Scientist: The starting design is a 91-residue minibinder against an HTH marR-type domain-containing protein.

Target sequence: MSESPDLPSSIGVLLRLLNQNFSMHVGQALAEAGFGDLGQMHSNVFTFVPEEGIQVSELATLARVRKQTMAQAVEELEKRGYIERHPDPSDKRGRLVFLTEKGKQVRPTAMQAGEKVEAHWSELLGEKELEDLRRLLQTLLRKLSEEGPA

Starting design: SAARQRRIKELVYRVLYNNKDKYYGSDAFFILFELLQAYLAYRRARRLHGADSPETRRAYRRFRRAARAAASNPPIRDDPALRALARLVLG

Backbone model:
Amino acid sequence: MSESPDLPSSIGVLLRLLNQNFSMHVGQALAEAGFGDLGQMHSNVFTFVPEEGIQVSELATLARVRKQTMAQAVEELEKRGYIERHPDPSDKRGRLVFLTEKGKQVRPTAMQAGEKVEAHWSELLGEKELEDLRRLLQTLLRKLSEEGPA
Amino acid sequence: SAARQRRIKELVYRVLYNNKDKYYGSDAFFILFELLQAYLAYRRARRLHGADSPETRRAYRRFRRAARAAASNPPIRDDPALRALARLVLG
Repeated sequence: MSESPDLPSSIGVLLRLLNQNFSMHVGQALAEAGFGDLGQMHSNVFTFVPEEGIQVSELATLARVRKQTMAQAVEELEKRGYIERHPDPSDKRGRLVFLTEKGKQVRPTAMQAGEKVEAHWSELLGEKELEDLRRLLQTLLRKLSEEGPA
Repeated sequence: SAARQRRIKELVYRVLYNNKDKYYGSDAFFILFELLQAYLAYRRARRLHGADSPETRRAYRRFRRAARAAASNPPIRDDPALRALARLVLG
């Protein structure tokens, strides 16, 4: 156990603090790349919008958020130039959401930033130690998923 | 049937949601992205051309290939939703 008096013993608190560090650095990288007007609520859009487009109601279902919340996020992103909407040829009353060229760059930028954070953590902790941590976290998540969906 | 199609949708969306953080890095991103795209293309083909059209059968084959690729991918293959999807679509 660490000798530092400032480190919590709760795994839940440790995970939250580590996630905060990771997320802060990714957010800084996004801001530096010109994507600083994005919040956490917008990430689901960049995660789930496919090249073939998707309707807002389906995007909300896929991301497991309320339709009104997703509609607000999509409207903000459209105004900021990250997405555009076009008529759905398979549903005359529907509109498909697409990423613009600007929108398509957000995900790769975030992925590259995440890789840099992990490289830095590897320098701090040790390469083997970080890989061991990754394996243990993956193992726990796999075992939790085997208990069945809630 | 409508129940089967609803179940397929639920499983695809669950797989994407459960594995959204694995989009980071490598083959898992392309596999999960293709699974979503192939499913949506299949659903679109059903709406436009009917369940038994050549267009829908072609889109379904793409969707099956995407499901098989995901079910064979080590980072995601053990997801219970993906196993259930594979059983429903590949079995």

How does it sit?

Colleague: Mainly on its first two helices. Binder Tyr13, Leu16 and Leu36 gather around target Leu62, while binder Phe33 and Leu40 cover target Pro50. Binder Lys9 and Arg43 form salt bridges with target Glu58, as binder Arg44 and Arg62 do with target Glu52. Every structure and binding outcome here comes from computation rather than measurement.

Scientist: What does Phe29Val do as a first step?

Colleague: Predicted affinity is lower. The phenylalanine, in helix 2, rests against target Arg107, and the valine variant cannot be placed reliably. A short, branched side chain probably lacks the reach. The start remains the incumbent, the design each step builds on.

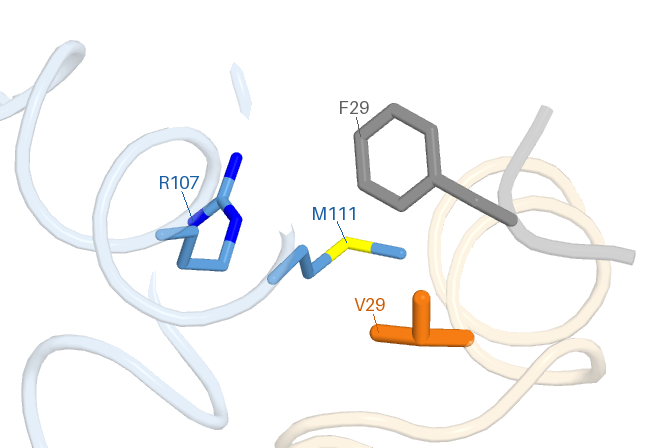
Phe29Val near target Arg107 and Met111, with the old side chain gray, the new one orange and target residues blue. Here and below, any dashes link polar atoms that lie close in one sampled model; only those that persist from model to model count as bonds in the text.

Scientist: And Tyr24Phe?

Colleague: Computed binding goes down. This loop tyrosine only grazes the target, around Arg107 and Met111, yet without its hydroxyl the binder's position becomes uncertain. Such light contacts don't explain the loss.

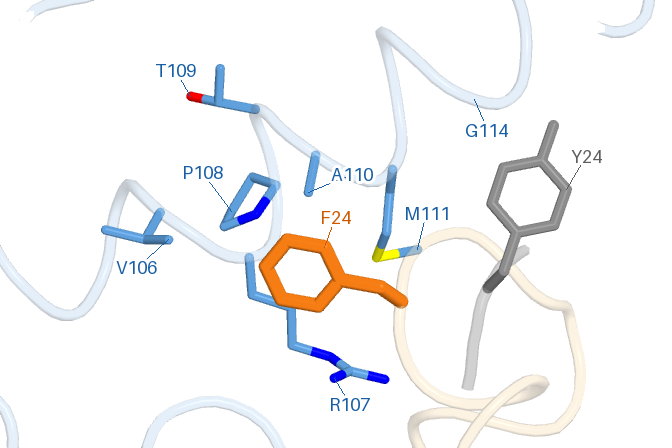
Tyr24Phe overlaid on the earlier design's pose, near target Arg107, Met111 and Gly114.

Scientist: What about Tyr23Ile, next door?

Colleague: That also lowers predicted affinity. The tyrosine lies against target Thr47 and Arg107, and with isoleucine no dependable arrangement emerges. A flat ring may fit that surface better than a branched chain.

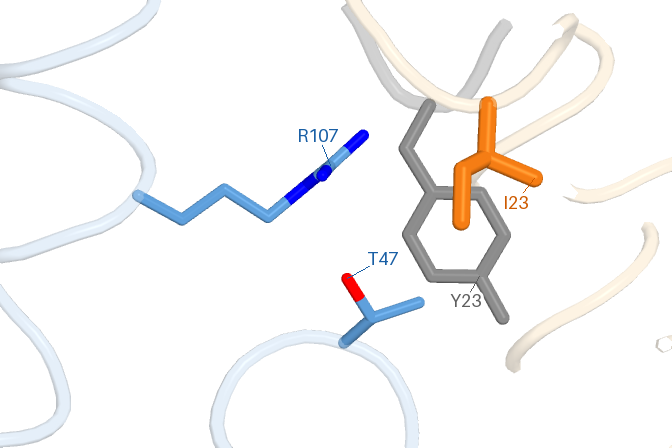
Tyr23Ile beside target Thr47 and Arg107.

Scientist: How does Lys9Glu + Leu36Val fare?

Colleague: Computed binding goes down. In the incumbent, the helix 1 lysine pairs with target Glu58 and the helix 2 leucine touches target Leu62. The variant has no clear placement. Charge repulsion or shorter hydrophobic reach could be responsible, but this step cannot separate them.

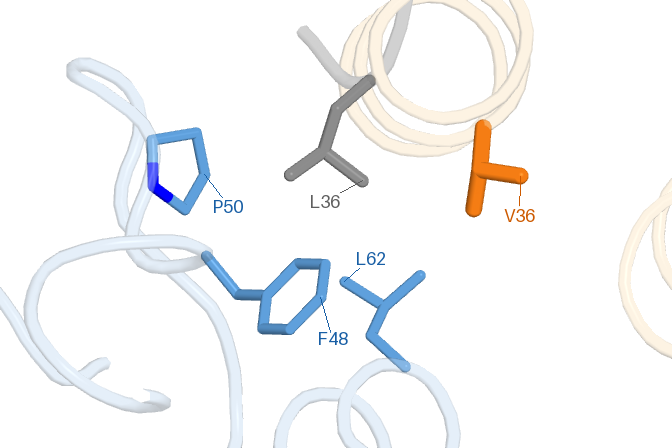
Leu36Val with target Phe48, Pro50 and Leu62.

Scientist: What happens with Phe29Trp?

Colleague: Predicted affinity is much higher, and this becomes the incumbent. Where phenylalanine met target Arg107, tryptophan lies against target Thr47 and Phe48. Elsewhere, binder Tyr24 settles onto target Arg107, binder Phe33 reaches target Phe48, and binder Arg44 hydrogen-bonds to the backbone of target Gly53. Taken with the valine result, this suggests the position rewards a broad aromatic surface.

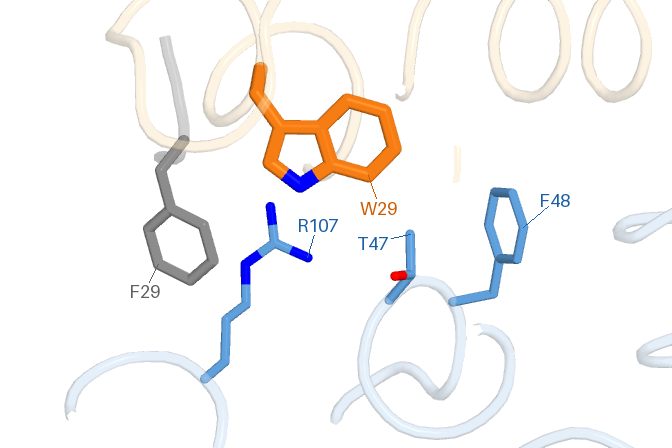
Phe29Trp among target Thr47, Phe48 and Arg107.

Scientist: On that background, what about Leu16Phe + Leu48Glu?

Colleague: Computed binding goes down sharply. Binder Leu16 only brushes target Phe48 and Leu62 in the incumbent, and binder Leu48 leans on target Ser90. The variant finds no reliable position. The ring might crowd the interface, or the charge might suit that target loop poorly.

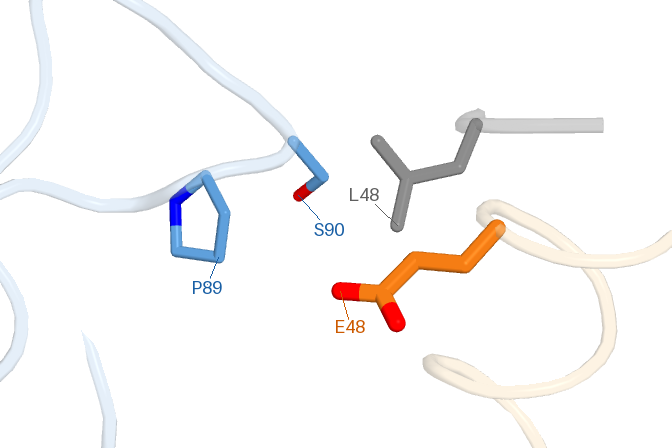
Leu48Glu next to target Pro89 and Ser90.

Scientist: And Gln37Met?

Colleague: Predicted affinity is far lower. The helix 2 glutamine touches target Pro50 and hydrogen-bonds to the backbone of target Glu51. Methionine is similar in size but has no amide, which may be why the modelled complex becomes uncertain.

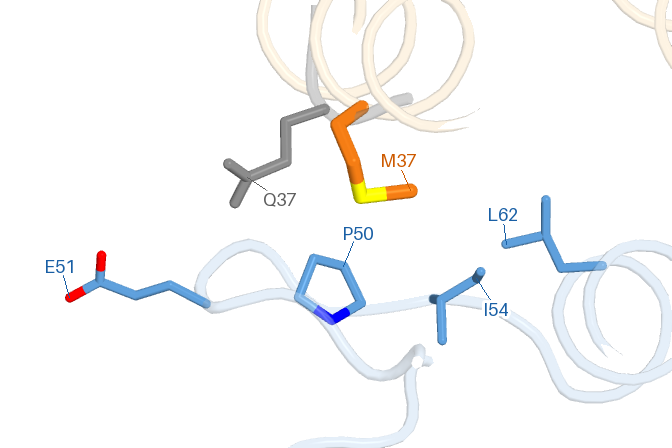
Gln37Met with target Pro50, Glu51, Ile54 and Leu62.

Scientist: What comes of Tyr13Arg + Phe33Met?

Colleague: Computed binding goes down a long way. Binder Tyr13 hydrogen-bonds to target Glu58 and covers target Thr61 and Leu62, while binder Phe33 spans target Phe48, Val49 and Pro50. With both rings replaced, there is no trustworthy fit, and neither edit can be blamed alone.

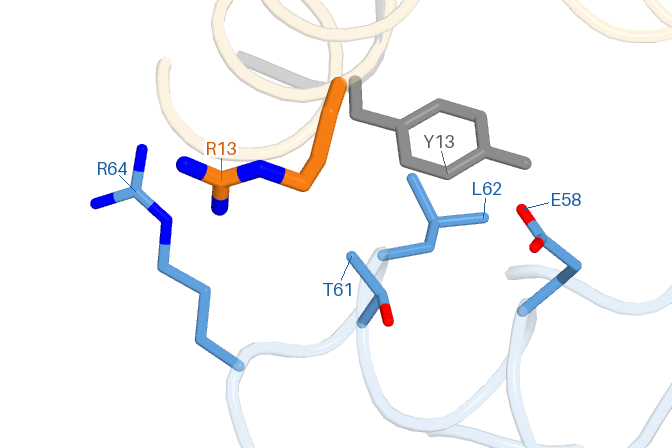
Tyr13Arg superimposed on the earlier design's pose, with target Glu58, Thr61, Leu62 and Arg64.

Scientist: How about Phe30Glu?

Colleague: Computed binding goes up, so the edit joins Trp29 in the incumbent. The helix 2 phenylalanine has no consistent partner, whereas glutamate forms a salt bridge with target Arg107. The gain plausibly comes from giving an idle position a complementary charge.

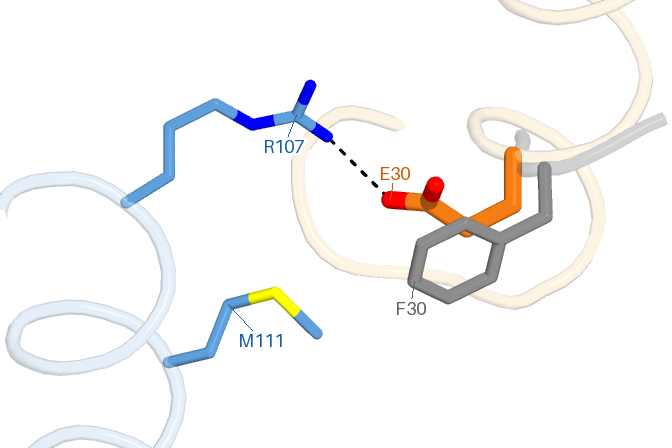
Phe30Glu near target Arg107 and Met111.

Scientist: Then what does Tyr24Phe + Glu30Tyr do?

Colleague: It leaves predicted affinity lower. The ring at binder position 24 keeps target Arg107 but loses target Thr47, and tyrosine at 30 gives up the salt bridge without a lasting replacement. Both may contribute, in line with the earlier single edits at these positions.

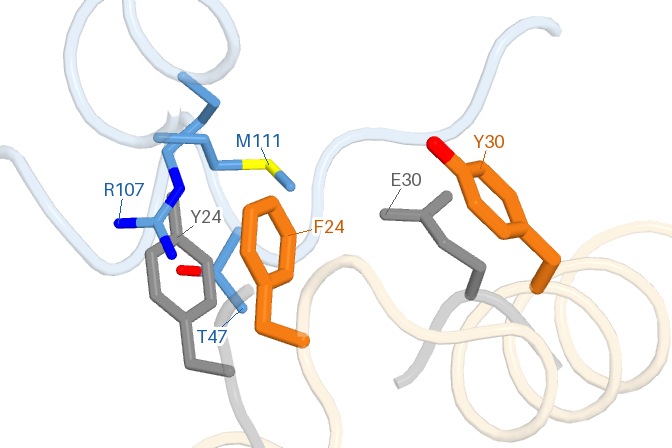
Tyr24Phe + Glu30Tyr with target Thr47, Arg107 and Met111.

Scientist: What is the result of Tyr17Glu?

Colleague: Predicted affinity is much lower. The helix 1 tyrosine lies across target Ala63 and Arg64. Glutamate loses the former but still touches the latter, adding a salt bridge and a backbone hydrogen bond, and binder Lys20 gains a hydrogen bond to target Asn44. These contacts don't account for so large a loss, though exposed polar bonds may be poor compensation for an aromatic ring.

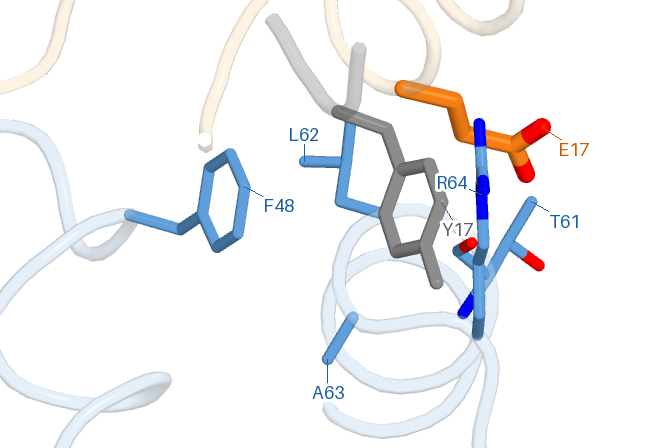
Tyr17Glu beside target Leu62, Ala63 and Arg64.

Scientist: And Phe33Gln + Gln37Asn?

Colleague: Predicted affinity is higher, and both edits enter the incumbent. Binder position 33 trades its ring contacts for a hydrogen bond to the backbone of target Thr47. At 37, asparagine leaves target Pro50, keeps the bond to the target's Glu51 backbone, and both touches target Glu52 and bonds to its backbone. Binder Leu36 now reaches target Pro50, while binder Tyr24 loses target Thr47. Amides seem to suit this stretch of backbone, but the credit belongs to the pair.

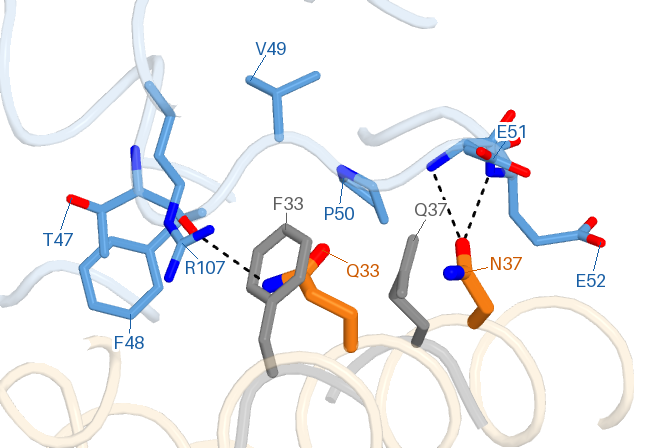
Phe33Gln + Gln37Asn along target Thr47 through Glu52.

Scientist: What does Ala41Arg do?

Colleague: Computed binding is essentially unchanged, so the incumbent keeps alanine. That helix 2 residue hardly reaches target Glu52, while arginine lies against it and forms a salt bridge. Binder Arg44 and Arg62 already pair with that glutamate, so more positive charge may be redundant.

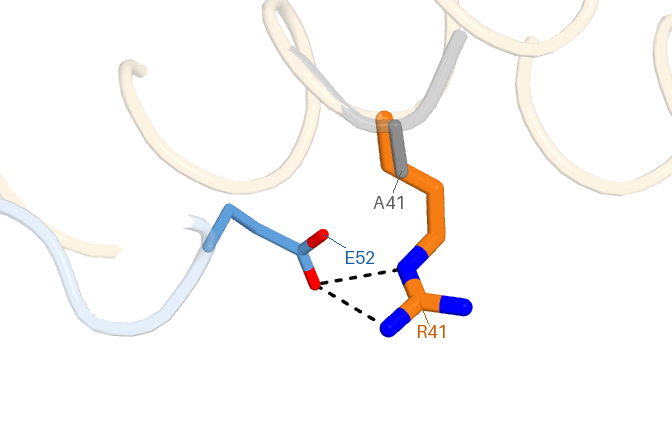
Ala41Arg beside target Glu52.

Scientist: How does Leu40Trp turn out?

Colleague: Computed binding goes down. Tryptophan keeps leucine's contact with target Pro50 and adds target Ile54 and Glu58, but its neighbors shift. Binder Leu36 exchanges target Leu62 for Phe48, binder Asn37 lets go of target Glu52 and leans on Glu51, and binder Arg62 gains a salt bridge to target Glu51. The extra bulk in helix 2 probably disturbs a better fit.

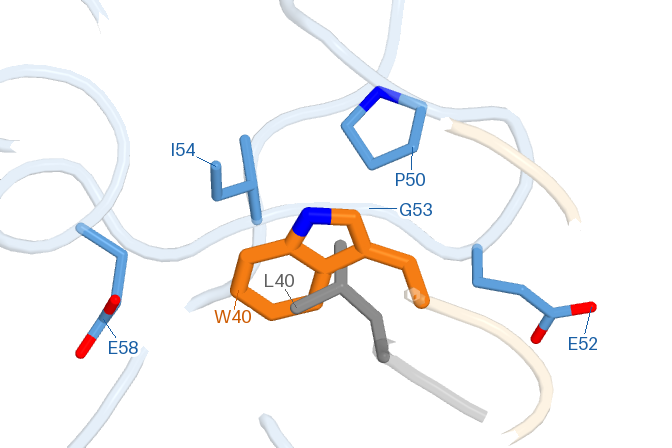
Leu40Trp with target Pro50, Glu52, Ile54 and Glu58.

Scientist: What about Leu36Glu + Arg62His?

Colleague: Predicted affinity is far lower. The leucine sits against target Pro50 and Leu62, and the helix 3 arginine pairs with target Glu52. No convincing placement survives the edits. Burying a charge and removing a salt bridge could each be costly, and their shares are unknown.

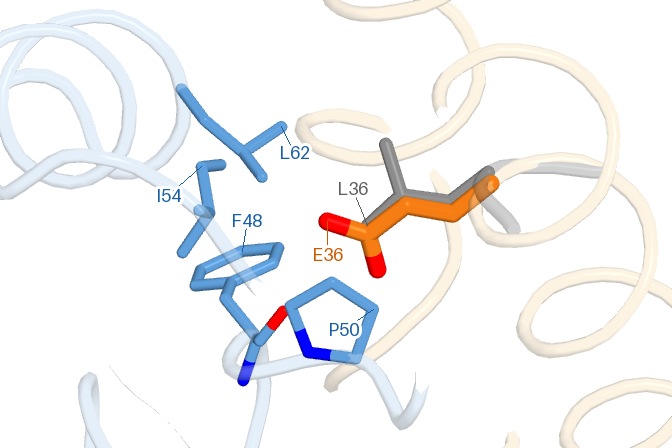
Leu36Glu laid over the earlier design's pose, among target Phe48, Pro50, Ile54 and Leu62.

Scientist: And Arg47Lys?

Colleague: Predicted affinity stays about level, and the incumbent stands. Lysine preserves this helix 2 contact with target Ser90 and adds a hydrogen bond to its backbone. Meanwhile, binder Tyr24 loses target Met111 and binder Gln33 loses its bond to target Thr47, so the changes may cancel.

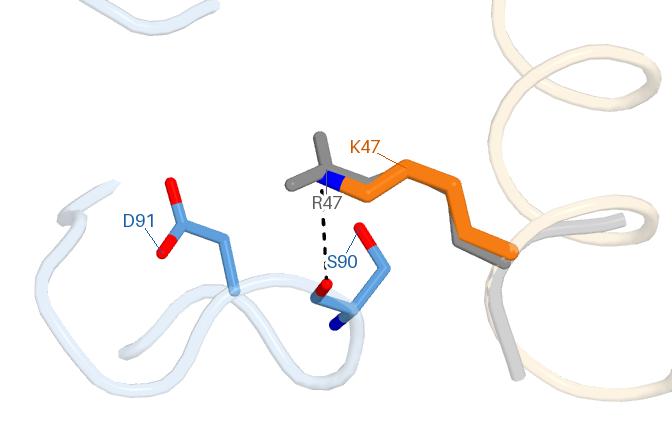
Arg47Lys near target Ser90 and Asp91.

Scientist: What happens with Arg44Trp?

Colleague: Computed binding goes down steeply. This helix 2 arginine holds target Glu52 by a salt bridge and a backbone hydrogen bond, and it touches target Ser90 and Leu96. Tryptophan retains only Leu96, which suggests that bulk cannot replace the polar grip.

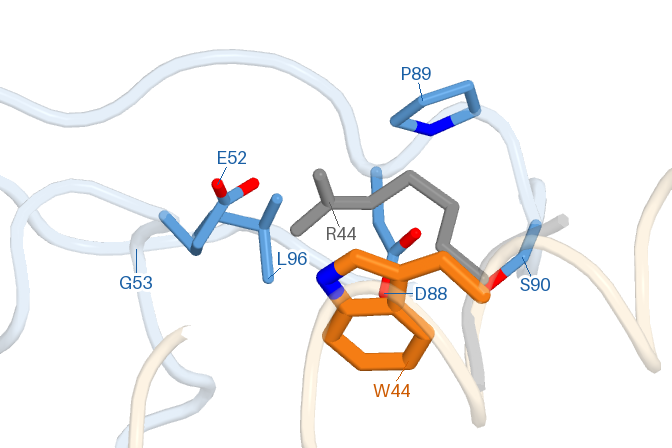
Arg44Trp with target Glu52, Ser90 and Leu96.

Scientist: Which design ranks best overall?

Colleague: The one carrying Phe29Trp + Phe30Glu + Phe33Gln + Gln37Asn. Its predicted affinity is much higher than the start's, and its interface is modelled with confidence.

Its sequence: SAARQRRIKELVYRVLYNNKDKYYGSDAWEILQELLNAYLAYRRARRLHGADSPETRRAYRRFRRAARAAASNPPIRDDPALRALARLVLG

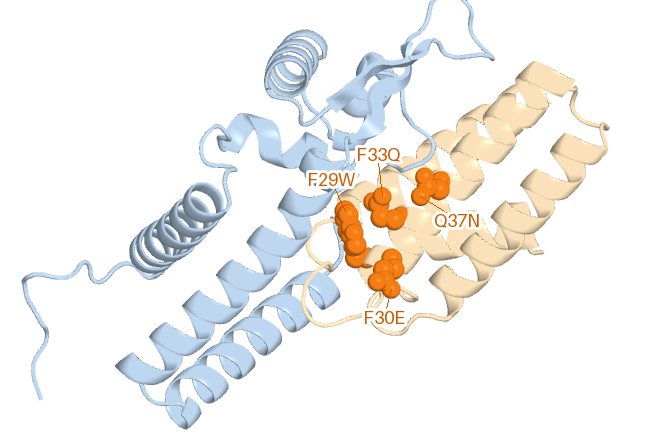
The whole final complex, with the target pale blue, the binder pale orange and side chains that differ from the start as orange spheres.

Scientist: So what does this target want from a binder?

Colleague: The predictions favor a nonpolar center over target Pro50 and Leu62, supplied by binder Tyr13, Leu16, Leu36 and Leu40. Around it, they favor binder tyrosines at 17 and 24 and tryptophan at 29, which ends up against target Thr47 and Arg107. Amides at binder positions 33 and 37, favored as a pair, bond to the target's backbone.

Target Glu58 and Glu52 are met by positive side chains, binder Lys9, Arg43, Arg44 and Arg62, with the clearest evidence for Arg44. Glutamate is favored at binder position 30, although its salt bridge is not among the final design's contacts.

On the binder, the predictions argue against giving up the rings at 17, 23 or 29, removing the amide at 37, or putting tryptophan at 40 or 44. Shortening or charging Leu36 also looks unfavorable, though only paired edits show it. An added salt bridge does not by itself raise predicted affinity, so weigh it against what the old side chain already provides.